# Substitutions in a nanobody against a cyclophilin TM1367-like protein

The target was a cyclophilin TM1367-like domain-containing protein from Chloroflexota.

Target sequence: MTRIIIISSDSIQLEAELNDTATADAIWNTLPYEARGSTWGDELYFAIPEELNLDLENGQDVVEIGDLGYWPVGNAFCIFFGSTPASTDERPRPASPVTVVGKVLGDATRLREVRAGVLVYVNKKV

Starting nanobody, numbered sequentially along the chain: QVQLQESGGGLVQPGGSLRLSCAASGTTISNNTVGWYRQAPGKERELVASIDGSDWIYYAESVEGRFTISRDNVKNTLYLQMNSLKPEDTAMYYCRDWYTRSWGQGTQVTVSS

In silico complex, binder last:
């Protein structure tokens, strides 16, 4: 079953598709919520309001532009839109491994305009 | 115009300490991802430490426990306190502001007896 979420901030709205991981299922069941976003290079991340306490599912230490991640260290939902301070090339590298839980539909690089401290809303698309 | 100016480098003996500074103008670093990179001759630039807008701090494994990144939002200045220096720390050190994609000109750190 296709699960589409909407990630929005004041000037940006993106759609993303969750994958079939158990972690993605858990994230889906926390929606909707709002959180304050932080950026780490071209990674937008924010704490999930509910502690998931999940281990990595096929943890990745290098991901693709547009990937959605669950970062257990911060109990965080992550959106990768380019290289990070840890990257050695153009591919995003999280600070520590994440579970890839989905992918942005369309152009994730639109997130380059987002600043740390913005309010982010995450909703199910109906 | 964004400018990043590093200072505080120099020659120091193994085990010594240095404090690097990066004064920023034309940008406000308090909300940005900012960090220190280093580049030894013949090597690629590598991340040393970063701090993001929510004050989350990352250190490279090779410096963790010896280096401390911090910033002063009033002075708009990024710092790197470098303790227990080793010859392997010899490099040109650069600061970067990730929002503007700006680099400083660098400050040389040389650790030798």
């Amino acid at each position: 079953m296709t699960r589409i979420i909407i990630i929005s901030s004041d000037s940006i709205q993106l759609e993303a598709e969750l994958n079939d991981t158990a972690t993605a299922d858990a994230i889906w069941n926390t929606l909707p919520y709002e959180a304050r976003g932080s950026t780490w290079g071209d990674e937008l991340y924010f704490a999930i309001p509910e502690e998931l306490n999940l281990d990595l599912e096929n943890g990745q230490d290098v991901v693709e532009i547009g990937d959605l991640g669950y970062w257990p260290v911060g109990n965080a939902f992550c959106i990768f839109f380019g290289s990070t301070p840890a990257s050695t090339d153009e591919r995003p590298r999280p600070a520590s491994p994440v579970t890839v839980v989905g992918k942005v539909l369309g152009d994730a690089t639109r997130l380059r305009e987002v600043r740390a401290g913005v309010l982010v809303y995450v909703n199910k698309k109906v | 115009q964004v400018q990043l100016q590093e200072s505080g480098g120099g020659l120091v003996q193994p085990g010594g300490s240095l404090r690097l500074s990066c004064a920023a103008s034309g940008t406000t670093i308090s909300n940005n991802t900012v960090g220190w990179y280093r580049q030894a001759p013949g090597k690629e630039r590598e991340l040393v430490a970063s701090i993001d807008g929510s004050d989350w701090i990352y250190y490279a494994e090779s410096v963790e426990g010896r280096f401390t990144i911090s910033r002063d939002n009033v002075k708009n200045t990024l710092y790197l306190q470098m303790n227990s220096l080793k010859p392997e720390d010899t490099a040109m050190y650069y600061c970067r502001d990730w929002y503007t994609r700006s680099w400083g000109q660098g400050t040389q750190v040389t650790v030798s007896s």

All structures were computed rather than measured, as was every verdict on whether a substitution helped binding, hurt it or left it alone.

## Step 1: S50E and Y58W

In the nanobody's CDR2, S50 hydrogen-bonded to target W40 and touched target P85, while Y58 lay against target W40 and A95. The predicted effect was strongly negative. No reliable pose emerged, perhaps because a charged glutamate and a larger ring crowded this mostly nonpolar patch.

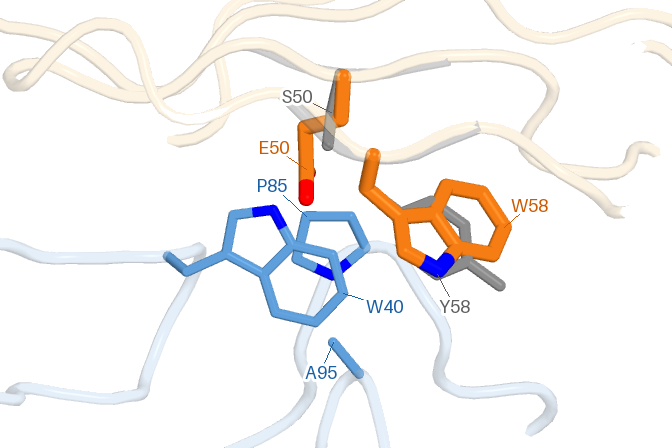
S50E and Y58W overlaid on the earlier pose near target W40, P85 and A95, with old side chains gray, new ones orange and target residues blue. Only one of the repeated predictions is pictured each time, with dashes for its possible hydrogen bonds; some don't hold up in repeat predictions, and the text doesn't count them.

## Step 2: N31G and Y99R

N31 in CDR1 only grazed target A116, and Y99 in CDR3 rested on target R115. Together the substitutions had a positive predicted effect, and this variant became the current lead. Neither new residue held a steady target contact in this model, so the contacts left the gain unexplained.

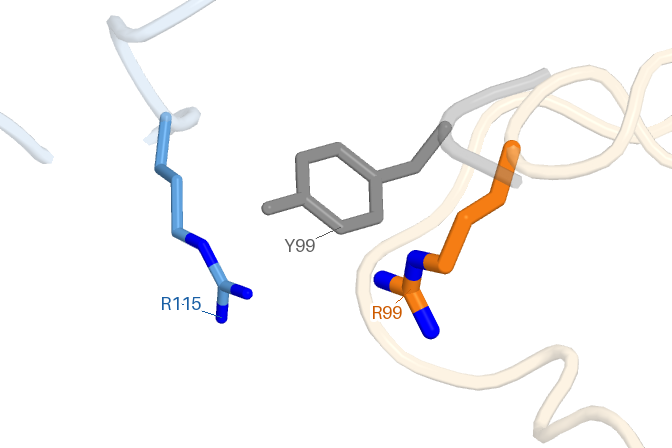
Y99R, shown with target R115.

## Step 3: S50L and R101H

S50 still met target W40 and P85, and R101 in CDR3 formed a salt bridge with target D42. The predicted effect was sharply negative, with no trustworthy pose. Leucine may have been too large for the site, and a mostly uncharged histidine would be a poor partner for aspartate, but either substitution could have been responsible.

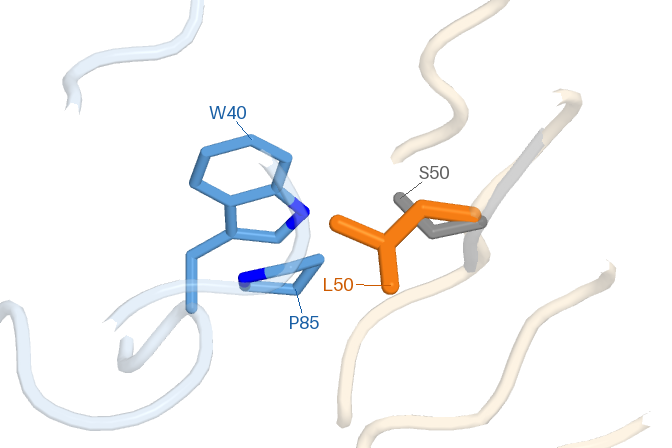
S50L overlaid on the earlier pose, beside target W40 and P85.

## Step 4: D52Y and S54F

In CDR2, D52 touched target T39 and W40 and hydrogen-bonded to target Y45, while S54 hydrogen-bonded to target S38. This pair had a strongly negative predicted effect. The complex could not be modelled with confidence, possibly because aromatic rings did not fit where short polar groups had been.

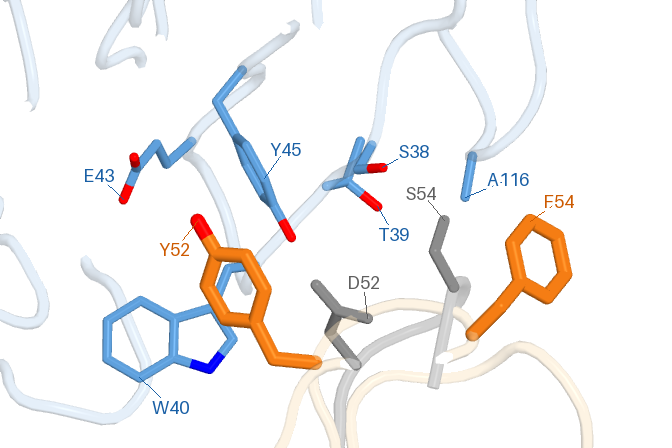
D52Y and S54F overlaid on the earlier pose, near target S38, T39, W40 and Y45.

## Step 5: T33I and S54F

T33 in CDR1 sat against target W40 and P85 and hydrogen-bonded to the backbone of target G41. S54 retained its bond to target S38. The predicted effect was heavily negative, and the pose was uncertain. Isoleucine lacks threonine's hydroxyl, but the phenylalanine shared with step 4 was also a suspect.

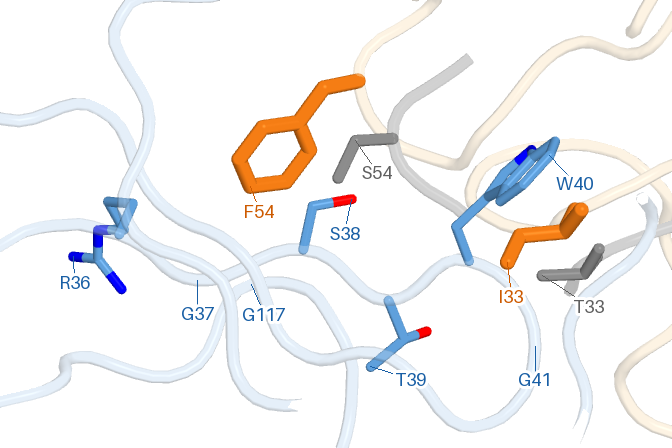
T33I and S54F, with target S38, T39, W40 and G41.

## Step 6: D52A

This substitution removed the carboxylate from D52, a neighbor of target T39, W40 and Y45. Its predicted effect was neutral, so the current lead stayed. A52 still touched target W40, while nanobody S54 took over hydrogen bonding to target Y45 and added a backbone hydrogen bond with target S38. That compensation may have made the aspartate dispensable.

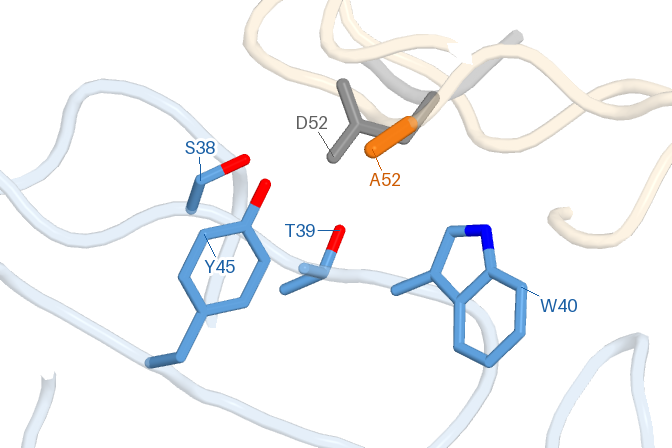
D52A among target S38, T39, W40 and Y45.

## Step 7: D52N and W56F

D52 hydrogen-bonded to target Y45, and W56, also in CDR2, nestled against target W40, W71 and A95. The predicted effect was positive, making this the current lead.

N52 kept the contacts with target W40 and Y45 and added a hydrogen bond to the backbone of target T39, while F56 preserved tryptophan's partners. Nanobody Y58 reached target A86, although framework Y37 let go of target P85 and S50 lost its bond to target W40. Unlike a carboxylate, an amide can donate a hydrogen bond, which may have helped, but neither substitution was tested alone.

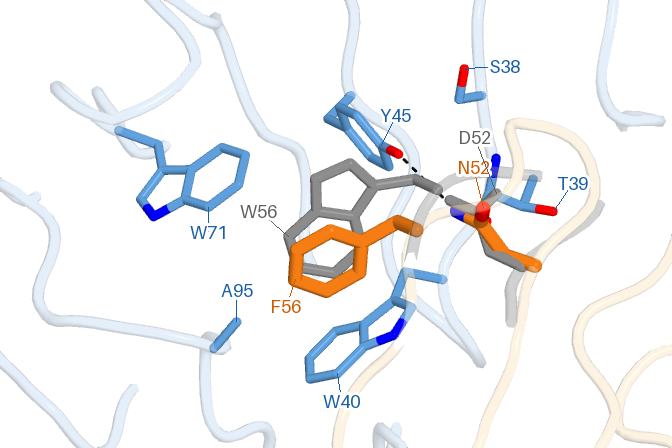
W56F and D52N, with target T39, W40, Y45, W71 and A95.

## Step 8: G31Q and Y58S

G31 lay at the fringe of the interface by target A116, whereas Y58 covered target W40, A86 and A95. Here the predicted effect was negative. Q31 merely brushed target T39 and A116, and S58 scarcely reached target W40. Losing the aromatic surface probably outweighed a new hydrogen bond from nanobody R99 to the backbone of target V114.

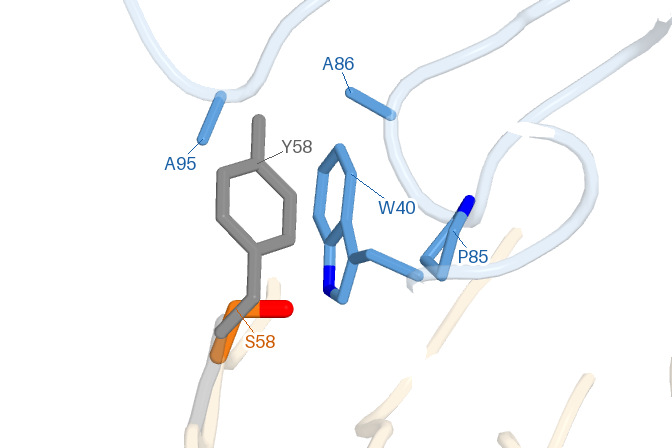
Y58S near target W40, P85, A86 and A95.

## Step 9: N52D and R99S

N52 hydrogen-bonded to target T39 and Y45. In the current lead, R99 leaned on target R115 despite their like charges. A strongly negative predicted effect followed. D52 kept target W40 and Y45 but lost the T39 backbone bond, and S99 had no lasting target contact. The result was consistent with a useful amide at 52, though shortening residue 99 could also have mattered.

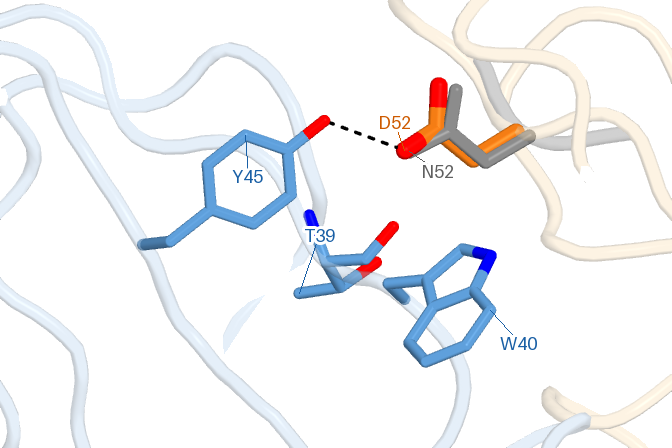
N52D beside target T39, W40 and Y45.

## Step 10: T33L and Y58L

T33 hydrogen-bonded to the backbone of target T39 and G41 and fitted against target W40, G41 and P85. Y58 spanned target W40, A86 and A95. The predicted effect proved strongly negative. L33 touched only target W40 and P85, and L58 lost target A86. Nanobody Y37 regained a bond to the target P85 backbone, apparently too little to offset these losses.

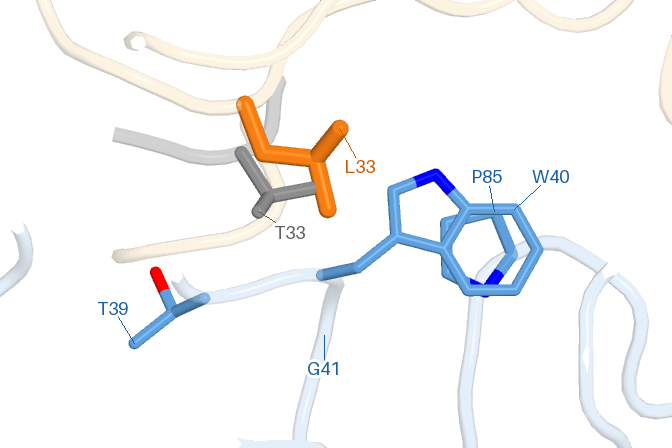
T33L with target T39, W40, G41 and P85.

## Step 11: T33V

Valine resembles threonine in shape, with a methyl in place of the hydroxyl suited to bonding with target T39 and G41. The predicted effect was negative. V33 touched only target W40. Nanobody Y37, L47 and S50 gained contacts, while S50, Y58 and R99 lost others. This lone substitution suggested that the hydroxyl helped seat the nanobody.

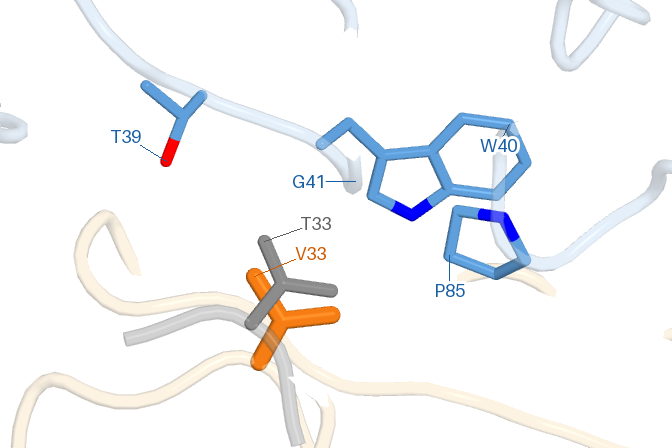
V33 in place of T33, near target T39, W40, G41 and P85.

## Step 12: T33I and S50G

T33 bonded to the backbone of target T39 and G41, and S50 rested on target P85. The predicted effect was roughly neutral, and the current lead was retained.

I33 pressed against target T39 and W40 without hydrogen bonds, and G50 only skimmed target W40. Framework L47 reached target W40 and A86, and Y37 bonded to the target P85 backbone, while nanobody Y58 and R99 lost target A86 and R115, respectively. Glycine may have made room for repacking that offset the missing hydroxyl. Isoleucine was thus tolerable in this setting, adding to the suspicion of S54F in step 5.

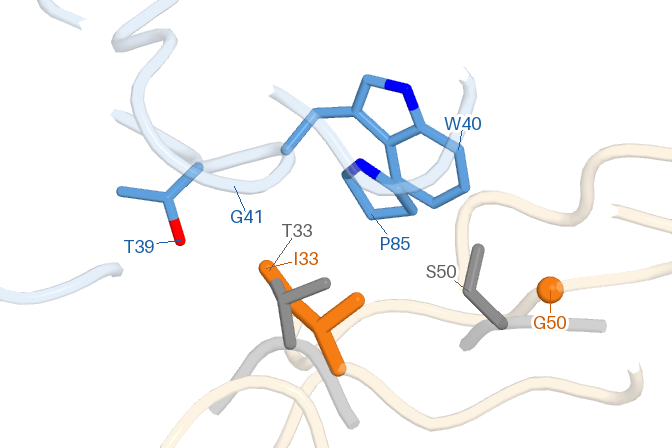
T33I and S50G around target T39, W40, G41 and P85.

## Step 13: N32D

N32 in CDR1 had no persistent contact with the target. The predicted effect of replacing it was positive, and the variant became the current lead. D32 made no steady contact either, but nanobody Y58 now also touched target P85. An indirect change in loop shape or charge was possible, though the contacts did not establish a cause.

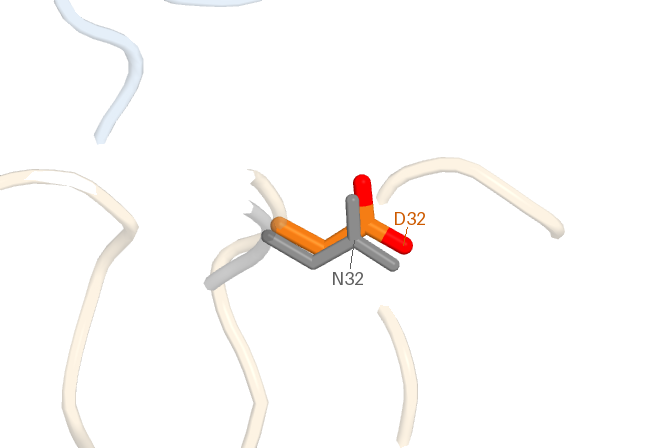
N32D, with no target residue close enough to be drawn.

## Step 14: N52L and Y58S

N52 engaged target T39, W40 and Y45, and Y58 covered target W40, P85, A86 and A95. The predicted effect was severely negative, and no dependable pose was found. Putting a greasy side chain in a polar site probably compounded the loss of the ring already seen in step 8.

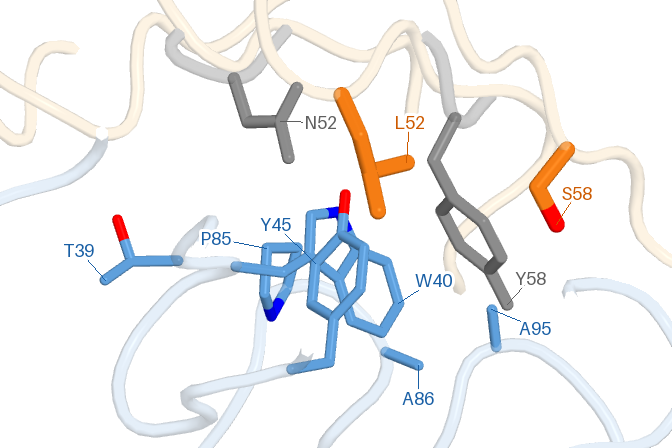
N52L and Y58S, with target T39, W40, Y45, P85, A86 and A95.

## Step 15: S54A

The hydroxyl of S54 hydrogen-bonded to target S38. Removing it had a neutral predicted effect, leaving the current lead in place. A54 made only glancing contact with target S38 and Y45. Given the results with phenylalanine, small size seemed to matter more here than the hydrogen bond.

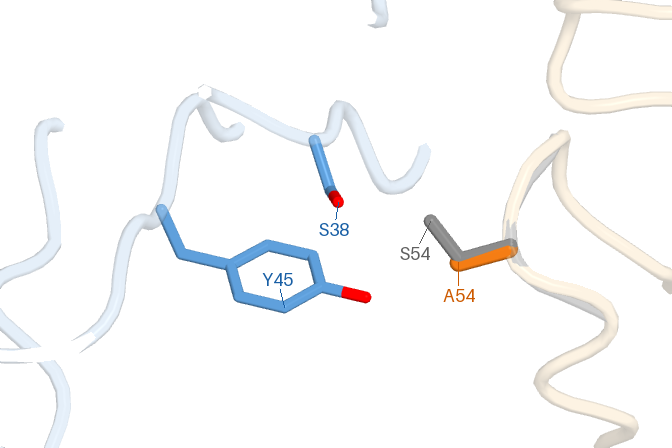
S54A beside target S38 and Y45.

## Step 16: S30K and S54A

S30 in CDR1 had no stable target contact, and S54 bonded to target S38. The predicted effect was essentially neutral, and neither substitution was kept. K30 found no steady partner, and A54 again grazed target S38 and Y45, so the added charge appeared to contribute little.

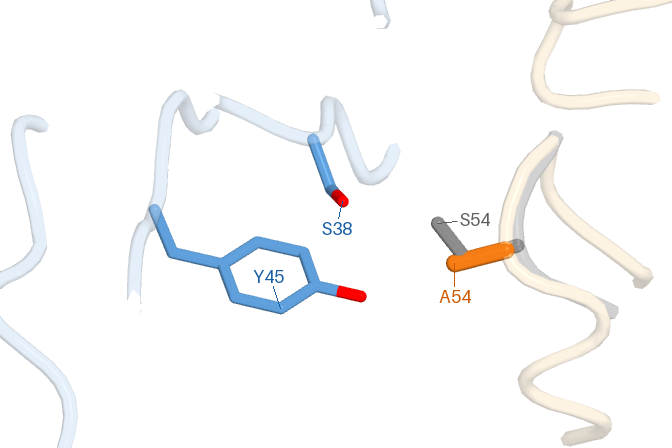
S54A from the paired variant, near target S38 and Y45.

## The resulting design and what the target favored

The best design came from step 13 and carried N31G, N32D, D52N, W56F and Y99R. Its predicted binding was far better than the starting nanobody's, and its interface was modelled with confidence.

Final sequence: QVQLQESGGGLVQPGGSLRLSCAASGTTISGDTVGWYRQAPGKERELVASINGSDFIYYAESVEGRFTISRDNVKNTLYLQMNSLKPEDTAMYYCRDWRTRSWGQGTQVTVSS

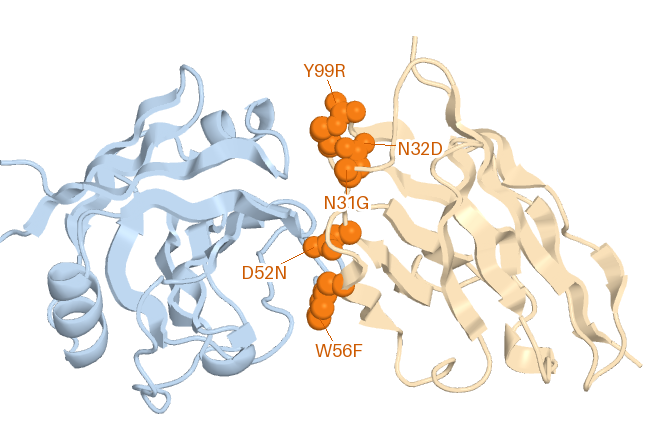
The final complex, with the target pale blue, the nanobody pale orange and side chains that differ from the start as orange spheres.

The predictions favored aromatic cover for the patch around target W40, P85 and A95, supplied by nanobody F56 and Y58, together with short polar side chains facing the target backbone: T33 for target T39 and G41, and N52 for target T39 and the nearby Y45. In CDR3, W98, which was never varied, lay on target G41, T84 and P85, and R101 paired with target D42. G31, D32 and R99 accompanied predicted gains that the contacts did not explain.

The predictions also favored small residues at nanobody positions 50 and 54. They argued against bulky hydrophobic residues at 52 and against replacing Y58 or R101, although that evidence came from paired substitutions. Giving up the hydroxyl of T33 was tolerated only with isoleucine alongside glycine at 50, and even then brought no predicted gain.